# Mutating a minibinder against acyl carrier protein

The target is an acyl carrier protein from Gammaproteobacteria: MNSYEQSYQQTLQQLKEKLIELFELEEAELVADARLYQDLDIDSIDTVDLMVELKKHIGKDLSPKLFKDARTIDDVVKIIVEI

The starting binder is: SNPEVEKERKEMLAIILGLIKLLIPLIKKLIEEGGGADDGEEVKEIIRELKELIEKFARTVEDPSNFKEDADRMKLMAVAIKRKIRAVEKKRAQ

Computed backbone of the complex, before any changes:
Amino acid sequence: MNSYEQSYQQTLQQLKEKLIELFELEEAELVADARLYQDLDIDSIDTVDLMVELKKHIGKDLSPKLFKDARTIDDVVKIIVEI
Amino acid sequence: SNPEVEKERKEMLAIILGLIKLLIPLIKKLIEEGGGADDGEEVKEIIRELKELIEKFARTVEDPSNFKEDADRMKLMAVAIKRKIRAVEKKRAQ
């Protein structure tokens, strides 16, 4: 597994753990193509909540503006990895 | 005033106003569906916090001297309000 895939998988796991913790989602729901709003009921307020809490764990600058156009779990992970 | 700073402030205010607009129908639902539920104090607290958020929004528009700090605070206020709404909804669903 290359460096990008390792970063992607680590970030995906960290994101899934926070989604479960904050929103009581089931791991089975947290597939890469799951849509934040339509599939997981995560709105813009929830995205602010998630990024604030995830920043504590990851330490990158997770300004909610960076995720304005993110629609799926995969979108979020890709944005974080590329910061 | 710097035009780029003013553009960024307007964009952030629009974001925060959008968060406020998301909260309103959620709170209305709590009020309308709350007959018989034993959570009136929690709902009153949620309403008070929304009023405080709206007041802070208005004050920040009028006086942007601490804009970044005030904007960050308002986003966290919206998060806190939504967490409380979810807690009430969870209790009602039990």

Every structure and outcome described here is a computational prediction rather than a measurement.

## I15F

I15, in the binder's first helix, makes no steady contact with the target. Replacing it with phenylalanine is predicted to be beneficial, and this variant becomes the reference. F15 rests against target V48, probably because the longer aromatic side chain reaches a hydrophobic surface that isoleucine cannot.

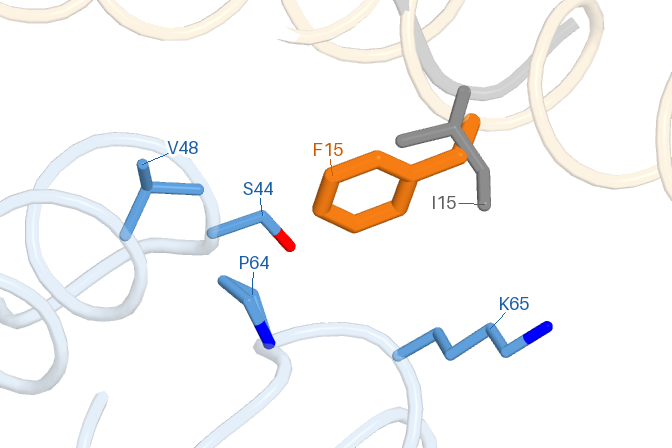
I15F near target S44, V48, P64 and K65, with the old side chain in gray, the new one in orange and target residues in blue. Here and below, any dashes link polar atoms that lie close in one sampled model; only those that persist from model to model count as bonds in the text.

## F15Y, L22M and A78R

In the reference, F15 touches target V48, binder L22 lies against target D43 and I45, and A78 in helix 3 grazes I45. The combination is predicted to be strongly deleterious and is dropped. The variant has no reliable binding pose, so its contacts cannot be read. An added hydroxyl or a bulky charge beside the hydrophobic target residues could be responsible, but the mutations cannot be separated.

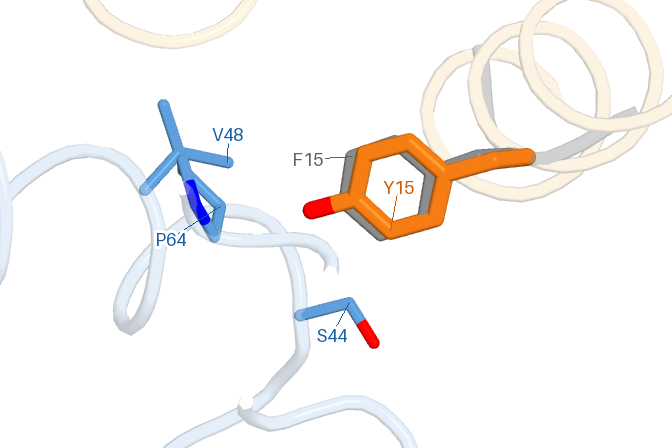
F15Y overlaid on the reference pose, with target S44, V48 and P64.

## L23R and R86I

Binder L23 in helix 1 contacts target I45, while R86 in helix 3 forms a salt bridge with target D46. A strongly deleterious effect is predicted, with no dependable placement of the binder, so the reference stays. Both changes plausibly mismatch the surface: a charge replaces a hydrophobic partner of I45, and a hydrocarbon replaces a charged partner of D46.

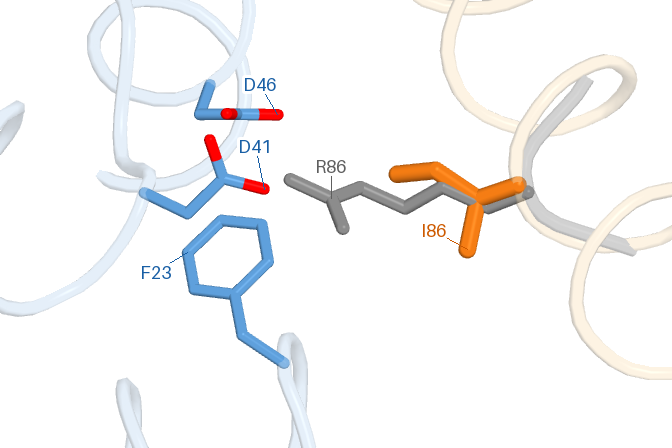
R86I superimposed on the reference pose, beside target F23, D41 and D46.

## F15I, R83K and R86K

These mutations replace F15, which sits on target V48, and two helix 3 arginines: R83 pairs with target D49 and E53, and R86 with D46. Together they are predicted to be deleterious and are not kept.

I15 again lacks a steady contact, K83 holds D49 but loses E53, and K86 has no stable partner. Binder L22 does pick up target S44. Lysine preserves charge but may lack the reach and broad hydrogen-bonding group of arginine, although undoing I15F could itself explain the result.

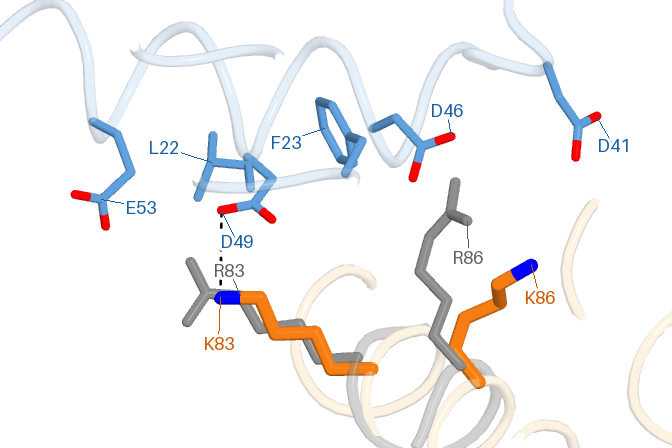
R83K and R86K with target L22, F23, D41, D46, D49 and E53.

## L19F and K82V

L19 in helix 1 lies against target S44 and I45. K82 in helix 3 forms salt bridges with target D43 and D46 and also leans on I45. This pair is predicted to be highly deleterious, leaving the reference in place. No trustworthy complex emerges. Valine cannot pair with the aspartates and phenylalanine may crowd I45, so either mutation could contribute.

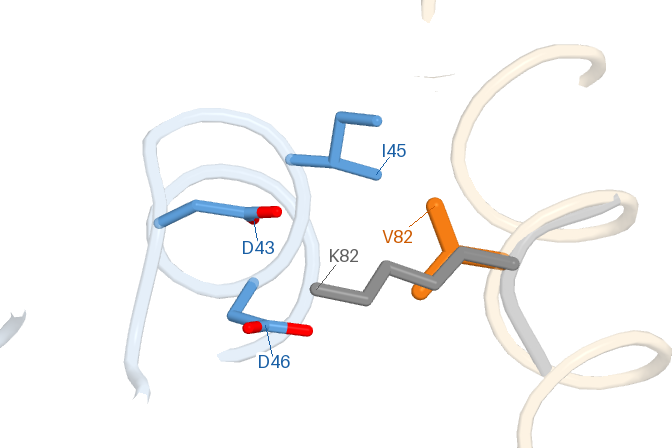
K82V placed on the reference pose, with target D43, I45 and D46.

## E41D, N66E and K82H

Binder E41 in helix 2 and N66 in a loop have no steady target contacts, whereas K82 bridges target D43 and D46. The prediction for this variant is strongly deleterious, and it is discarded.

The new residues at 41 and 66 also stay off the target. H82 hydrogen-bonds to both aspartates and touches I45, and binder L19 gains target V48. The likeliest cost is trading salt bridges for hydrogen bonds from a mostly uncharged histidine, though the other mutations might affect the binder's fold.

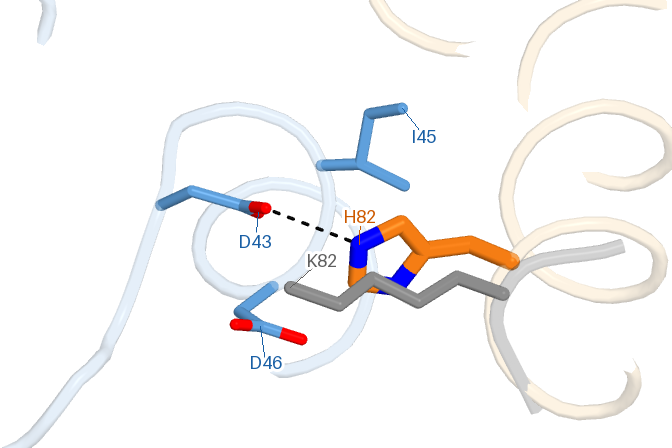
K82H among target D43, I45 and D46.

## R86A

Here the only residue changed is R86, the salt-bridge partner of target D46. Alanine is predicted to be deleterious, so arginine stays. A86 makes no steady contact. This single mutation shows that the arginine matters in the model, presumably through its pairing with D46.

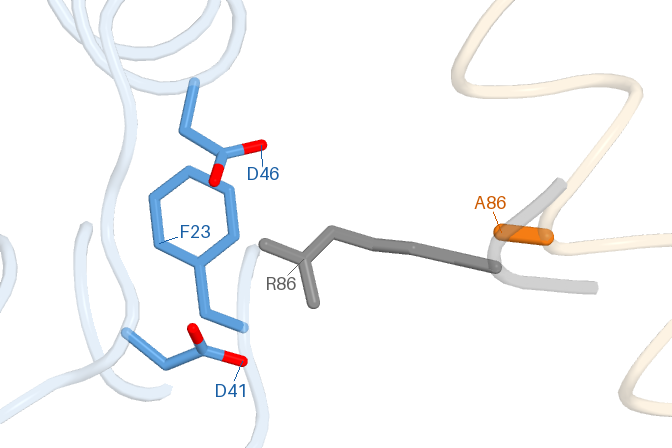
R86A next to target F23, D41 and D46.

## F15I, K82E and K90I

F15 contacts target V48, K82 pairs with target D43 and D46, and K90, late in helix 3, pairs with target E24. Changing all three is predicted to be severely deleterious, and none is carried forward. The binder has no credible pose. Glutamate between two aspartates should be repelled, but the variant also gives up the aromatic ring and the charge facing E24, so the blame may be shared.

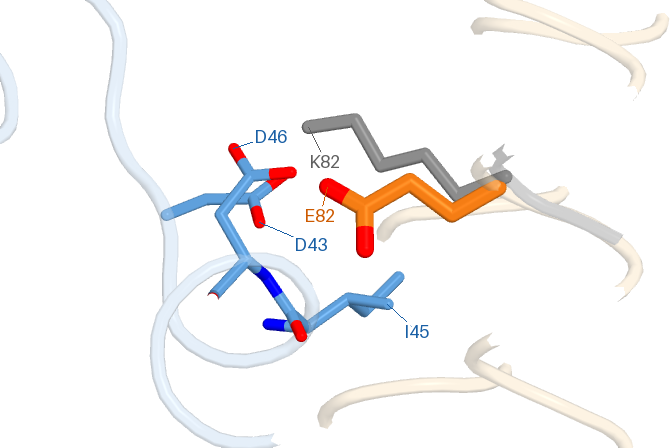
K82E laid over the reference pose, with target D43, I45 and D46.

## L22I, L23H and V79E

Binder L22 touches target D43 and I45, L23 also touches I45, and V79 in helix 3 sits against target V48 and D49. The set is predicted to be strongly deleterious and is rejected. Its placement is too uncertain to assign contacts. Chemically, E79 would put a negative charge beside D49, and H23 would offer I45 a more polar neighbor.

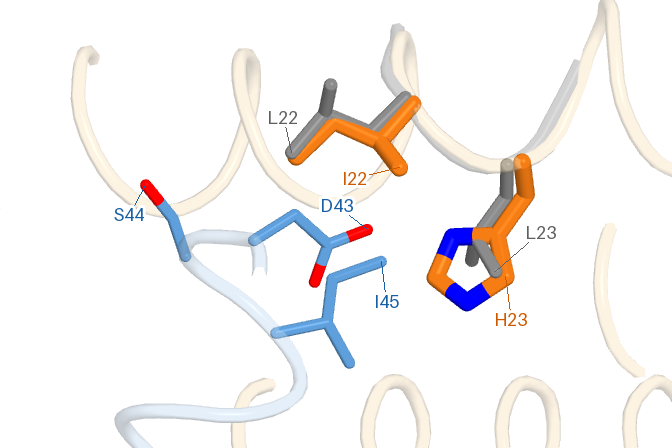
L22I and L23H overlaid on the reference pose, near target D43, S44 and I45.

## L76I, A78I and R86S

All three positions are in helix 3: L76 brushes target V52, A78 brushes I45, and R86 pairs with D46. The predicted effect is strongly deleterious, without a convincing pose, and the reference is unchanged. Losing R86 probably contributes, as it does with alanine. The larger penalty here suggests that the β-branched isoleucines may also fit this helix poorly.

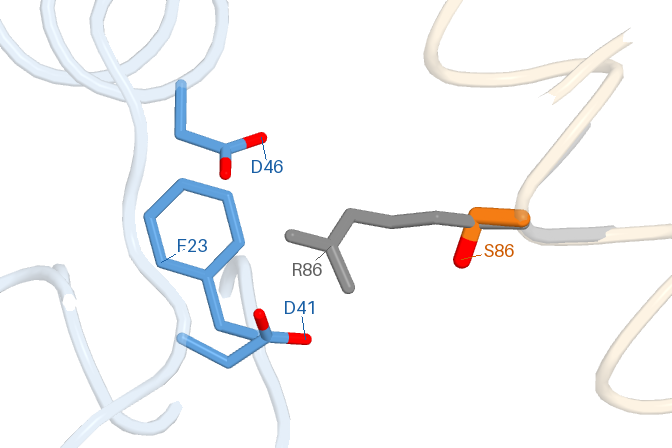
R86S superimposed on the reference pose, with target F23, D41 and D46.

## M12W and F15L

In helix 1, M12 makes only glancing contact with target K65, and F15 rests on target V48. This variant is predicted to be highly deleterious and is set aside. W12 still only skims K65, while L15 has no steady contact. Leucine, like isoleucine, seems too short to reach V48, but the contacts alone do not explain so large a penalty.

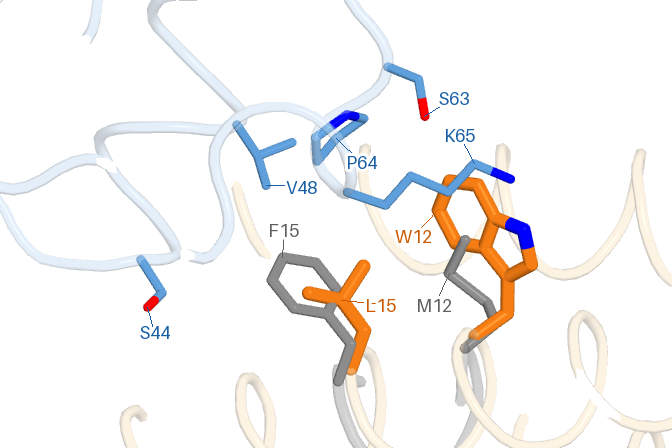
M12W and F15L with target S44, V48, S63, P64 and K65.

## L19F and A78I

L19 nestles against target S44 and I45, and A78 lightly touches I45 from helix 3. Enlarging both is predicted to be strongly deleterious, so neither change is kept. No reliable pose is found. Overcrowding around I45 is a reasonable guess, though each mutation has only appeared alongside others.

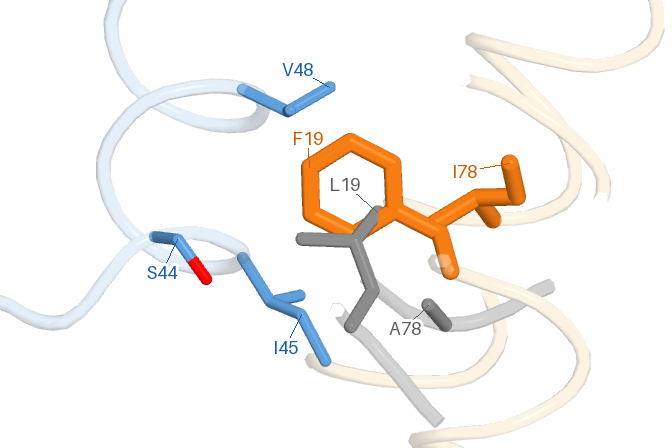
L19F and A78I around target S44, I45 and V48.

## L22R and R48E

Binder L22 lies against target D43 and I45, while binder R48 in helix 2 has no steady target contact. The pair is predicted to be beneficial, and this variant becomes the new reference.

R22 keeps both contacts and adds a salt bridge to D43, while E48 remains off the interface. Binder L19 gains target V48, and K82 loses its packing against D46 but retains the salt bridge. Arginine probably suits this boundary because its aliphatic stem can cover I45 while its tip meets the aspartate. A contribution from R48E cannot be excluded.

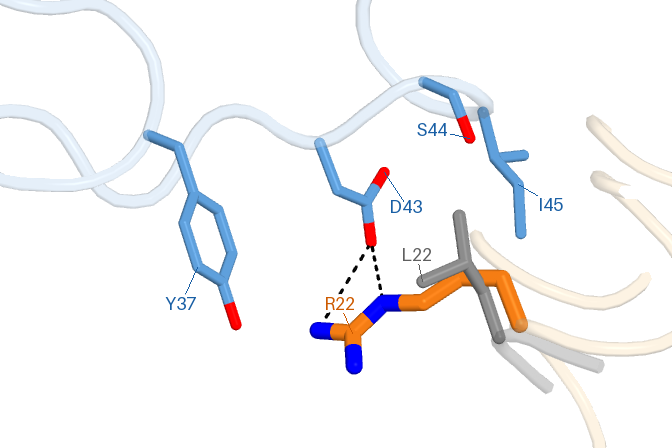
L22R with target Y37, D43, S44 and I45.

## G18P, L50F and K75L

Neither G18 in helix 1 nor L50 in helix 2 steadily contacts the target, and K75 in helix 3 only grazes target V48. Together the mutations are predicted to be beneficial, and all three enter the reference.

L75 now sits against V48, while P18 and F50 make no steady target contact. F15 extends to target P64's neighbors K65 and K68, and L19 loses V48. Leucine is a natural partner for the valine and may explain the gain. Proline, usually disruptive in a helix, might instead help reposition helix 1, but no variant isolates these effects.

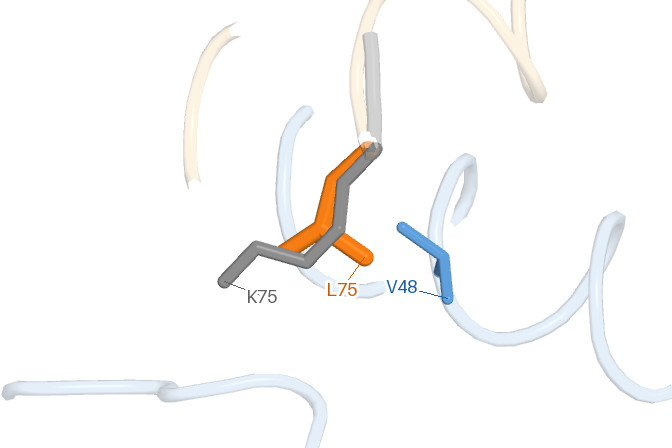
K75L beside target V48.

## E8I, R83K and R86K

E8 in helix 1 has no steady target contact. R83 bridges target D49 and E53, and R86 now both pairs with D46 and hydrogen-bonds to the backbone of target D41. This variant is predicted to be deleterious and is not adopted.

I8 stays off the target, K83 keeps only D49, and K86 merely brushes target F23. With F15 retained this time, the result strengthens the inference that lysine cannot replace at least one of these arginines.

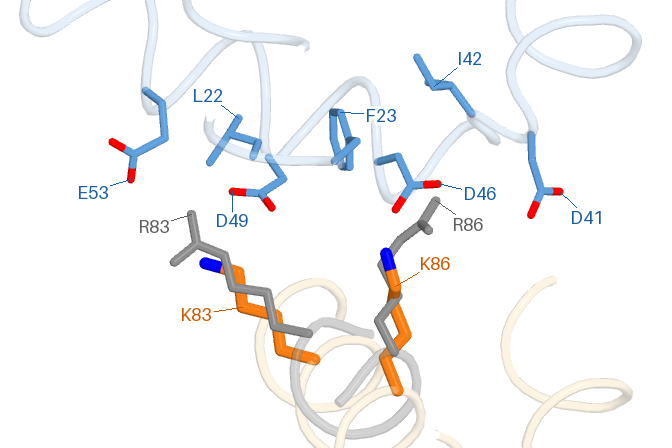
R83K and R86K near target L22, F23, D41, I42, D46, D49 and E53.

## K82N

K82 forms salt bridges with target D43 and D46 and lies along I45. Asparagine alone is predicted to be strongly deleterious, so lysine stays. N82 touches I45 and hydrogen-bonds to D46, but both salt bridges disappear, and a renewed contact between binder L19 and target V48 does not compensate. Together with the valine, histidine and glutamate variants, this suggests that the position needs a long, positively charged side chain.

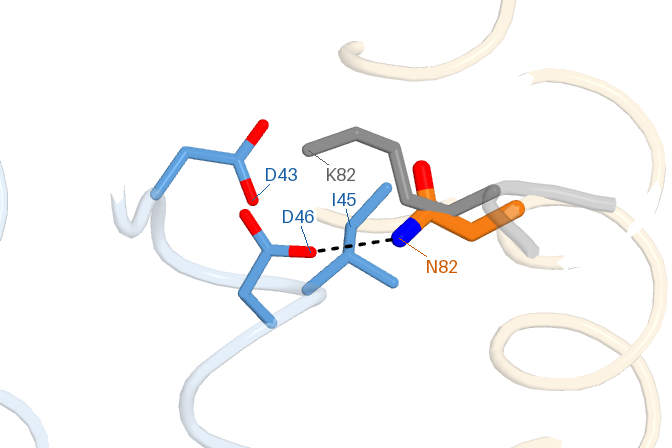
K82N with target D43, I45 and D46.

## The resulting design and what the target favors

The best design carries I15F, G18P, L22R, R48E, L50F and K75L. It is predicted to be much better than the start, with a confidently modelled interface.

Its sequence is: SNPEVEKERKEMLAFILPLIKRLIPLIKKLIEEGGGADDGEEVKEIIEEFKELIEKFARTVEDPSNFKEDADRMLLMAVAIKRKIRAVEKKRAQ

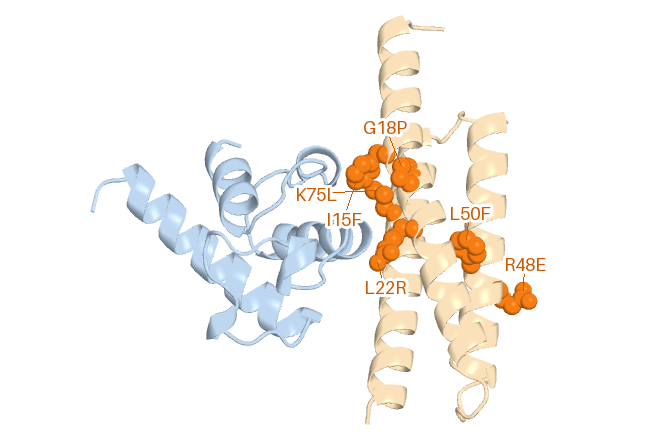
The whole final complex, with the target in pale blue, the binder in pale orange and side chains that differ from the start as orange spheres.

The predictions favor hydrophobic coverage of target I45, V48 and V52. Binder L19 and L23 cover I45, L75 and V79 cover V48, and L76 meets V52. Position 15 favors phenylalanine, which spans target V48, P64, K65 and K68, whereas isoleucine and leucine make no steady contact.

Around that patch, the target's acidic residues favor long, positive side chains. K82, between target D43 and D46, has the clearest support, followed by R86, which engages D46 and the D41 backbone. R83 bridges D49 and E53, R22 pairs with D43, and K90 pairs with E24. At the basic target residue K65, the charges reverse and binder E11 supplies the partner.

The predictions argue against removing the charge at binder position 82 or 86, or swapping both arginines at 83 and 86 for lysine. More tentatively, since these changes only appear in combinations, they disfavor extra bulk at 19 and 78, polar residues at 23, and a negative charge at 79.